Q: The target is a DUF2294 family protein: MPTTNQGARRADELRAISDAISRITRDGTGRGPVHARAIRDDDAVVVLLSGGLTKGEQSLVDDGRPDAVLALRREFQDLLRPEYVAAVEEITGRRVVTFMSTNTTMPDHAAEIFLLGDALEPAPDAG

The starting minibinder is: QHDDDDDDDDDEDEEELEEEIEEILAEFMEDAAPQLFRALLKSDGDGDSEEIEKEATKALRKIRRLLLKALKEFD

All structures and binding effects here are inferred by computation, not observed.

Binder Glu27, in helix 1, touches target Thr104, and Leu71, in helix 2, touches target Leu48. If we make E27L/L71P, do we lose affinity?

A: Yes, predicted affinity falls sharply, and no reliable complex emerges. Proline probably disrupts the helix, though the two replacements cannot be separated.

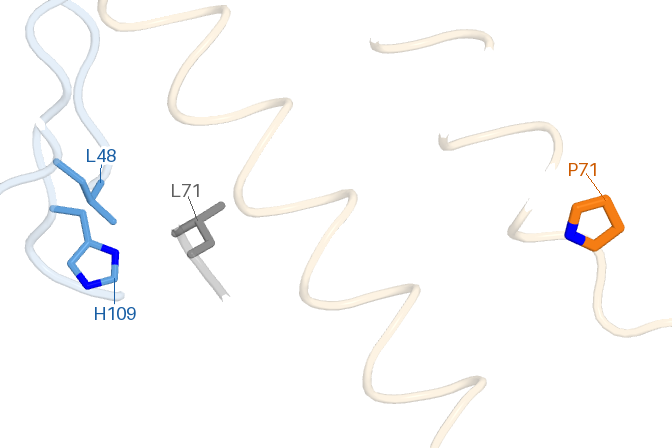
L71P overlaid on the starting pose near target Leu48 and His109, with the old side chain gray, the new one orange and target residues blue. Dashes in these pictures mark polar contacts in a single prediction; only those that persist from model to model count as bonds in the text.

Q: In helix 2, Ala59 grazes target Leu115, while Leu66 meets target Asp41, Ala44 and Val46. Is the starting binder improved by A59D/L66A?

A: It appears not; predicted binding hardly changes, so neither is kept. Asp59 rests against target Leu115, and Ala66 retains only target Val46. Leucine's extra reach may be dispensable.

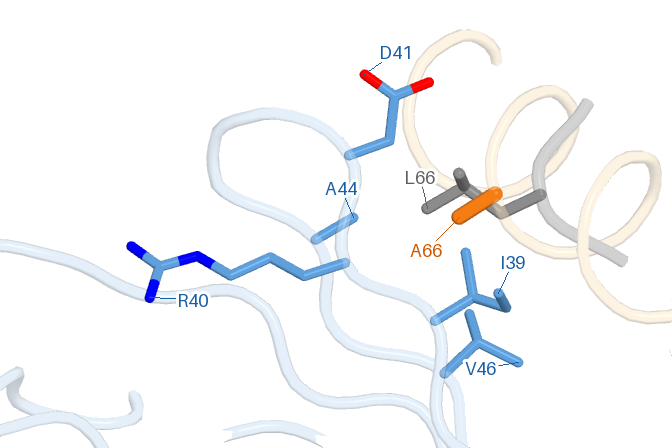
L66A beside target Asp41, Ala44 and Val46.

Q: Predict the direction in which L66F/L71V shifts affinity. These leucines cover target Val46 and Leu48, respectively.

A: Downward; affinity likely drops steeply, with no dependable placement. A ring may crowd position 66, or valine may fall short of target Leu48.

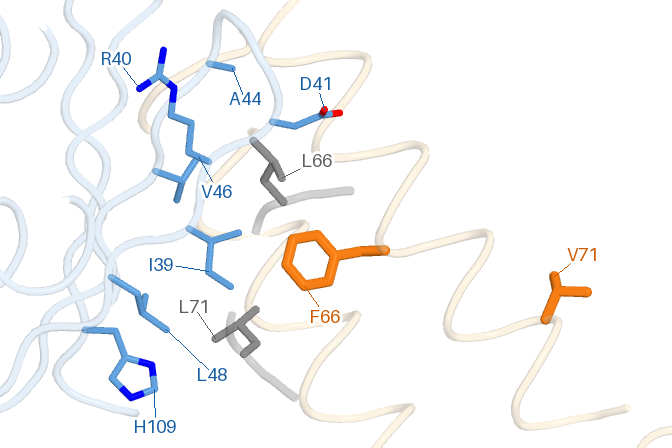
L66F/L71V on the starting pose, near target Val46 and Leu48.

Q: Binder Phe74, ending helix 2, shares target Leu48 with Leu71 and also touches target His35, Ala36, Arg37, Leu49, Ser50 and His109. Does L71K/F74W cost affinity?

A: Yes, the predicted loss is large, and the binding mode becomes uncertain. Lysine puts charge at a hydrophobic contact, and tryptophan may be too bulky; either could be responsible.

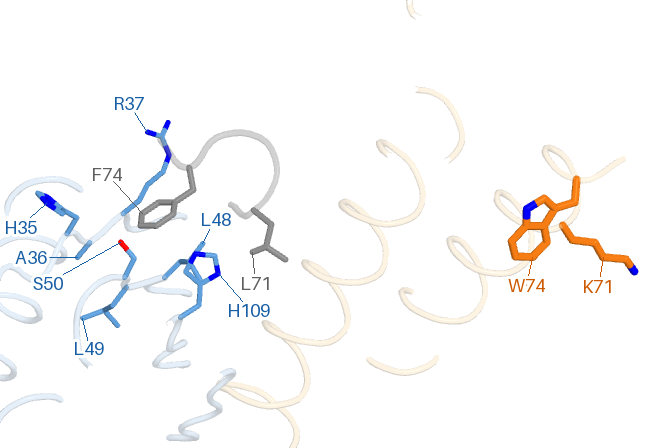
L71K/F74W on the starting pose, near target His35, Arg37 and Leu48.

Q: In helix 1, Asp31 touches target Thr102, and Ala32 just reaches target Met100, Thr102 and Ile113. Does D31H/A32Y improve the binder?

A: It appears not; modelled binding is far worse, without a convincing complex. Tyrosine's rigid ring may fit poorly against the target's strands, though histidine could contribute.

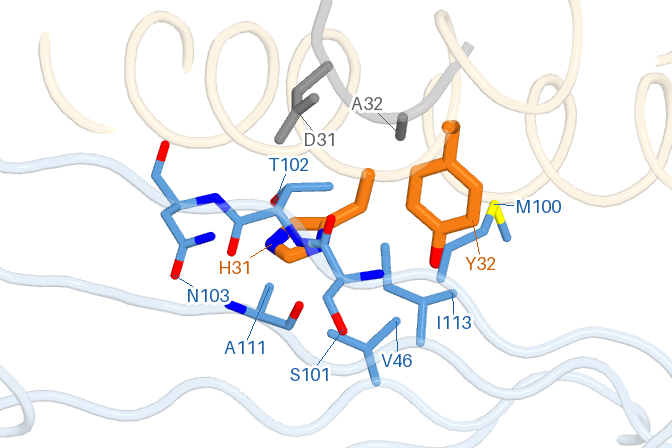
D31H/A32Y on the starting pose, near target Met100, Thr102 and Ile113.

Q: Which way does A32R/E73D shift affinity? It changes that same alanine and helix 2's Glu73, which forms a salt bridge with target Arg37.

A: Sharply downward in the prediction, leaving no trustworthy contacts. Arginine may bury a charge on a largely nonpolar patch, while the shorter aspartate may weaken the bridge.

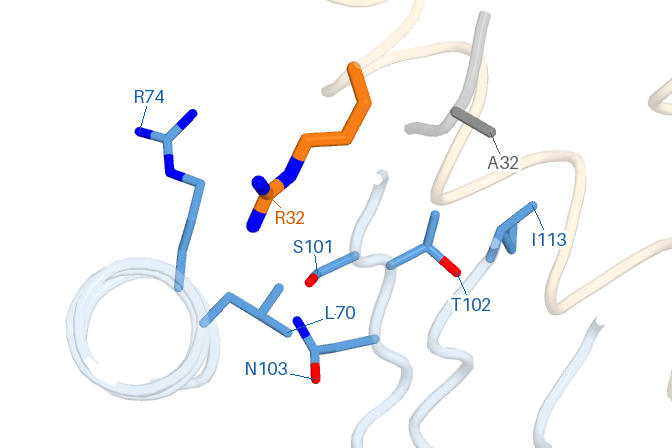
A32R on the starting pose, near target Arg74, Thr102 and Ile113.

Q: Binder Leu36, a turn beyond Ala32, lies against target Met100. If we make A32F/L36I, do we lose affinity?

A: Yes, a great deal is predicted to go, and the binder finds no clear position. Phenylalanine is nonpolar, so shape may be the trouble, either its ring or isoleucine's branching near the backbone.

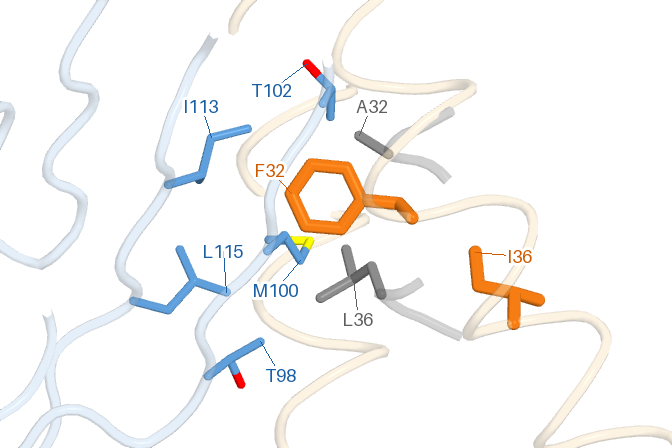
A32F/L36I on the starting pose, near target Met100 and Ile113.

Q: Is L36S/A70V an improvement? Leu36 touches target Met100, and Ala70, in helix 2, touches target Ile39 and Leu48.

A: Apparently not; computed binding worsens greatly, with no settled pose. Serine plausibly gives up hydrophobic contact, and valine may crowd a close approach.

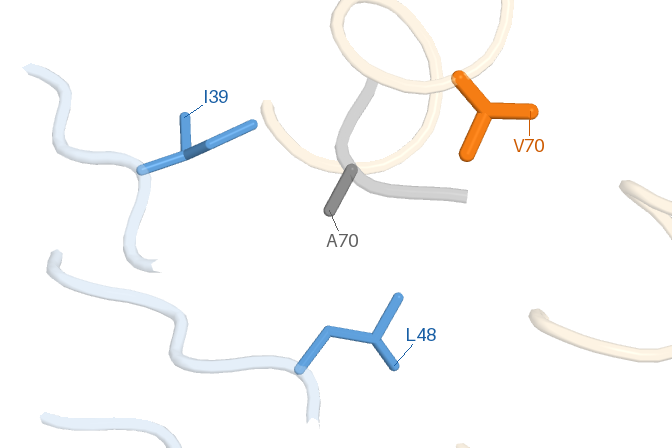
A70V on the starting pose, near target Ile39 and Leu48.

Q: Binder Asp9 sits in a loop without lasting target contact, whereas Phe74 nestles among target His35, Arg37 and Leu48. Predict the effect of D9N/F74I.

A: Affinity likely drops a long way, and the pose is unreliable. Losing the broad aromatic face seems the likelier cause, although it is not isolated.

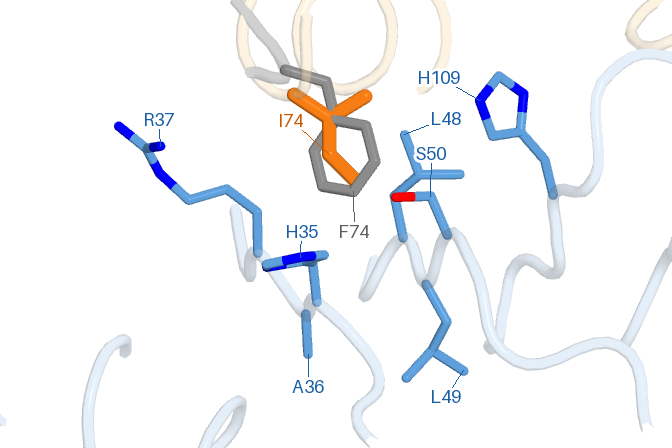
F74I with target His35, Arg37, Leu48 and His109.

Q: In helix 1, Ile24 touches Pro107 in a target loop, and Asp31 touches target Thr102. Do we lose affinity with I24H/D31N?

A: Yes, predicted affinity falls heavily, and no credible complex remains. Histidine may suit the proline less well than isoleucine does, but the asparagine is not ruled out.

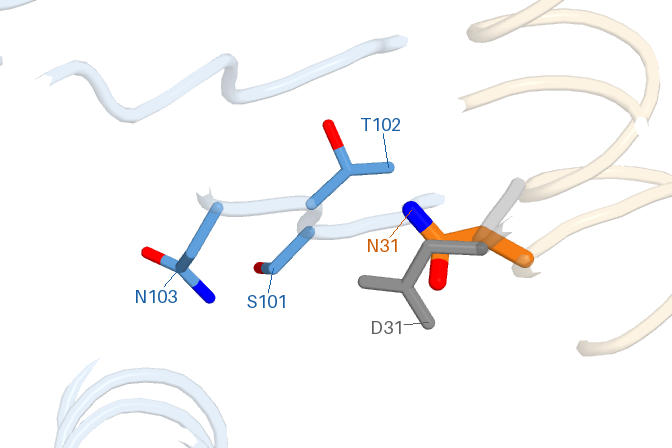
D31N on the starting pose, near target Ser101, Thr102 and Asn103.

Q: Helix 1's Phe28 spans target Leu48, Thr102 to Thr104, and His109 to Ala111. Is the binder improved by F28M/D31N?

A: It appears not; the prediction is about level, and the start remains the best design so far. Met28 keeps those contacts except target Leu48 and Asn103, and Asn31 still touches target Thr102. Flexible methionine seems an adequate substitute, and tolerance of D31N here casts suspicion on I24H in the previous candidate.

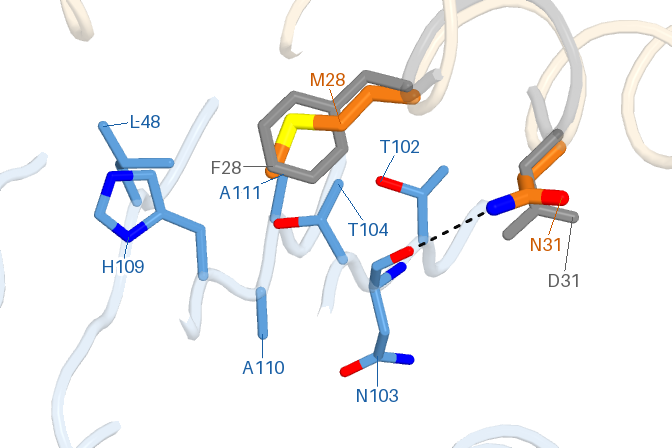
F28M/D31N beside target Thr102, Thr104 and His109.

Q: In which direction does A32Q/L66V move affinity? Ala32 skims target Met100 and Ile113, and Leu66 covers target Ala44 and Val46.

A: Far downward, by prediction, with the complex unresolved. Glutamine's amide may be poorly satisfied on that patch, and valine is less favorable in a helix than leucine.

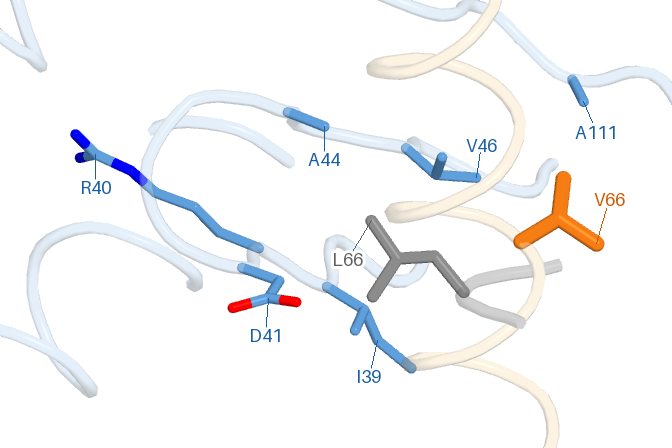
L66V on the starting pose, near target Asp41, Ala44 and Val46.

Q: Binder Phe28 lies across target Thr102 and His109, while Ser43, late in helix 1, has no stable target partner. If we make F28M/S43Q, do we lose affinity?

A: No, we are predicted to gain it, and this becomes the best design so far. Gln43 hydrogen-bonds to target Thr98, and Met28 preserves most of the ring's contacts. Since F28M/D31N is neutral, glutamine's longer reach plausibly helps, though it is not tested alone.

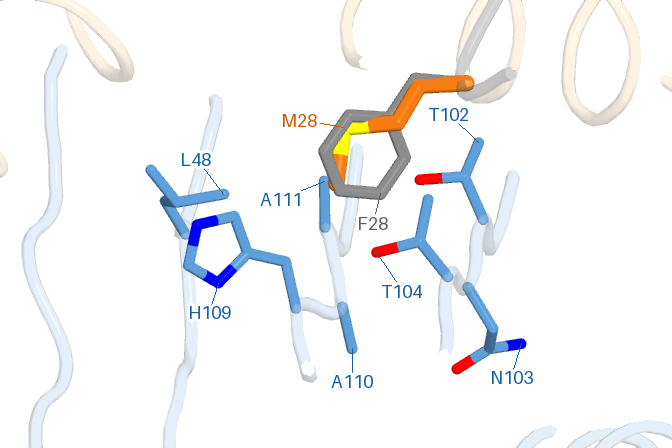
F28M beside target Leu48, Thr102, Thr104 and His109.

Q: Helix 1's Gln35 touches target Met100 and hydrogen-bonds to the backbone of target Ser101; helix 2's Lys69 touches target Ile39. Does Q35F/K69F improve this new design?

A: It appears not; predicted binding worsens. Phe69 still meets target Ile39, but Phe35 only brushes target Arg74 and Met100. Losing the hydrogen bond, which phenylalanine's side chain cannot make, may explain it.

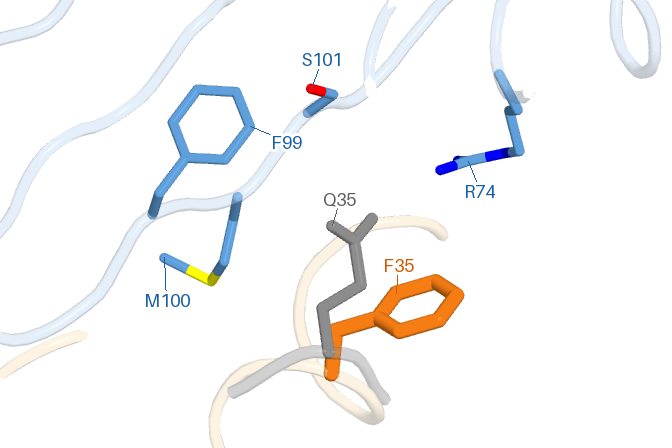
Q35F near target Arg74, Met100 and Ser101.

Q: Predict the shift from A32E/L66F. Ala32 still skims target Met100, Thr102 and Ile113, and Leu66 meets target Arg40, Asp41, Ala44 and Val46.

A: Downward; affinity likely plunges, with no well-defined pose. Burying a carboxylate could be costly, as could fitting a ring at position 66.

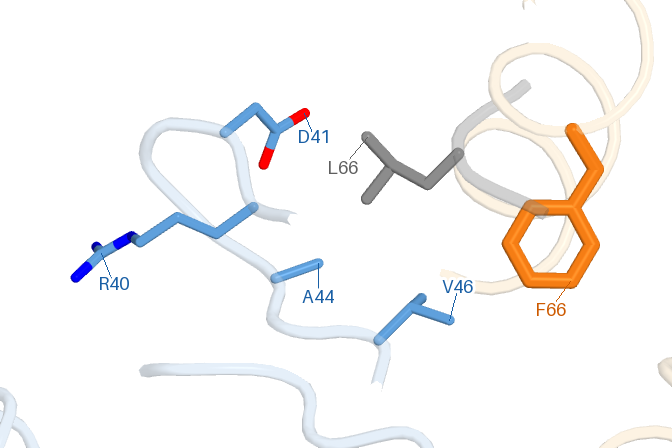
L66F on the earlier design's pose, near target Asp41, Ala44 and Val46.

Q: At those same positions, with the same contacts, does A32L/L66A lose affinity?

A: No, predicted affinity rises, and both replacements join the best design so far. Leu32 settles against target Met100, Thr102 and Ile113, and Ala66 against target Ile39 and Val46. Binder Lys62 gains a salt bridge to target Asp42. Leucine seems to fill a nonpolar space ill suited to rings and polar groups, while alanine may let helix 2 adjust. The credit belongs to the pair.

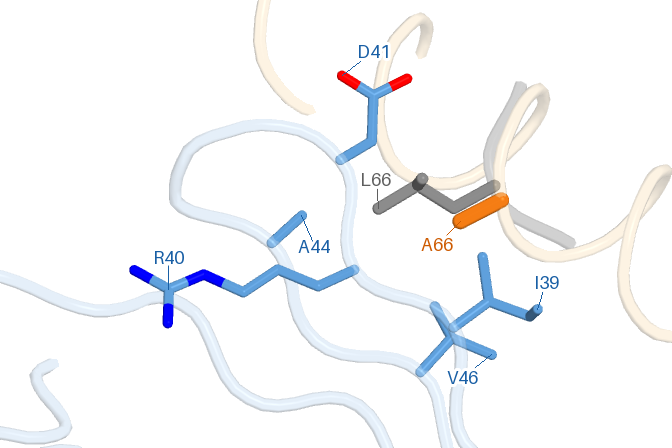
L66A beside target Ile39, Asp41 and Val46.

Q: Binder Ile24 now touches target Pro107 and His109, and Phe74 retains its broad site around target Leu48. Is I24Y/F74L an improvement?

A: It appears not; computed binding weakens. Tyr24 keeps only target Pro107, and Leu74 only target Leu48. Leucine probably underfills the ring's site, though tyrosine may also cost something.

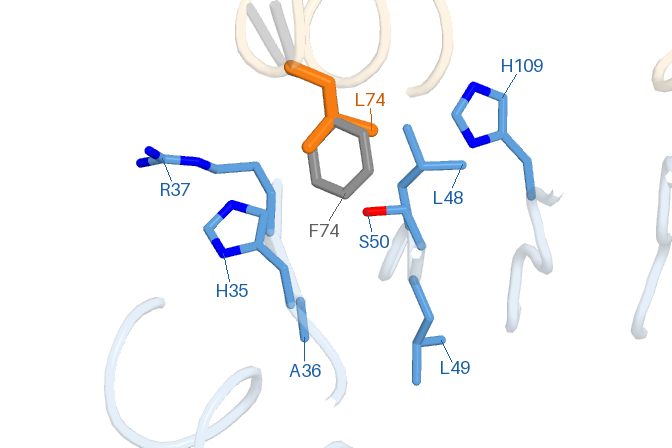
F74L with target His35, Arg37, Leu48 and His109.

Q: Which way does I24F/K62R shift affinity? It changes that isoleucine and helix 2's Lys62, which forms salt bridges with target Asp42 and Asp43.

A: Downward; affinity likely drops. Phe24 touches target Met106 and Pro107 but loses His109, and Arg62 bridges only to target Asp42. Either larger side chain may fit its loop less well.

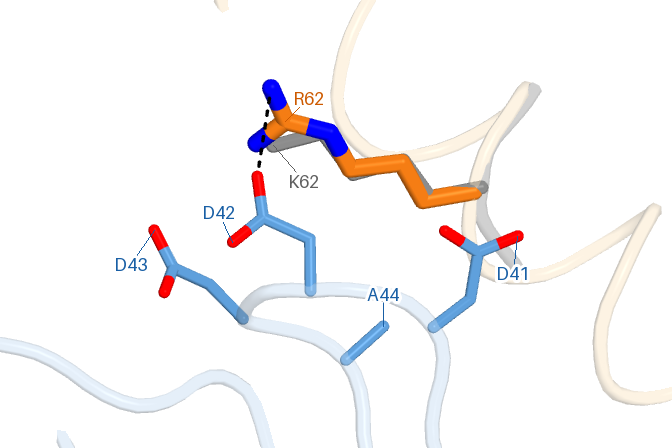
K62R beside target Asp41, Asp42 and Asp43.

Q: Binder Glu27 touches target Thr104, and Ala59 grazes target Leu115. If we make E27I/A59N, do we lose affinity?

A: No, predicted affinity is roughly kept, and the candidate is not adopted. Ile27 scarcely reaches target Thr104, while Asn59 rests on target Leu115. These small changes may cancel, or simply matter little.

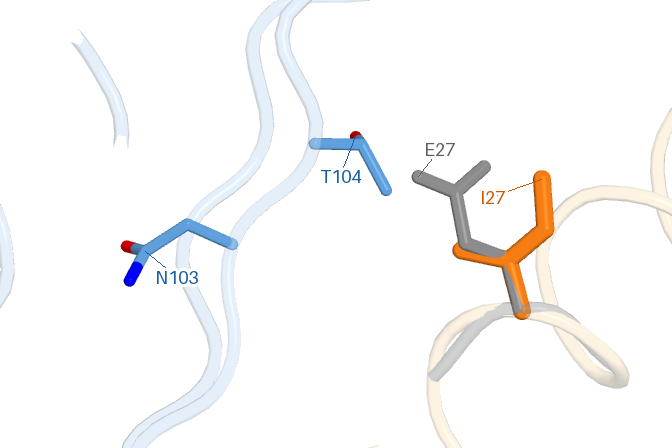
E27I near target Asn103 and Thr104.

Q: Which design is best overall?

A: The one carrying F28M/A32L/S43Q/A66 in place of the starting residues, that is, F28M/S43Q plus A32L/L66A. It is predicted to bind far better than the start, with a confidently modelled interface: QHDDDDDDDDDEDEEELEEEIEEILAEMMEDLAPQLFRALLKQDGDGDSEEIEKEATKALRKIRRALLKALKEFD

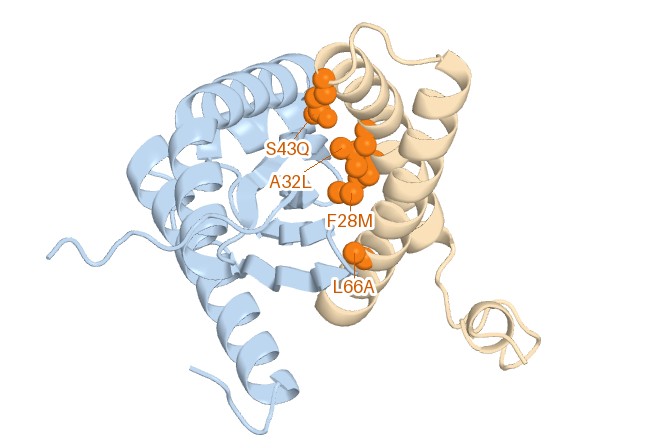
The final complex, with the target pale blue, the binder pale orange and side chains differing from the start as orange spheres.

Q: What does this target want from a binder?

A: The predictions favor two helices laying nonpolar side chains across its strands. That means methionine or phenylalanine at binder position 28, leucine at 32 against target Met100 and Ile113 paired with alanine at 66, and phenylalanine at 74 beside target His35 and Leu48. Binder Ile24, Leu36, Ala70 and Leu71 are best retained.

Around that core they favor polar partners: binder Gln35 for the backbone of target Ser101, Gln43 for target Thr98, Lys62 and Arg65 for target Asp41 to Asp43, and Glu73 for target Arg37.

They disfavor rings at binder positions 24, 35 and 66, aromatic or polar residues at 32, proline, valine or lysine at 71, and tryptophan, isoleucine or leucine at 74. Because every candidate pairs two replacements, each preference at a single position remains an inference.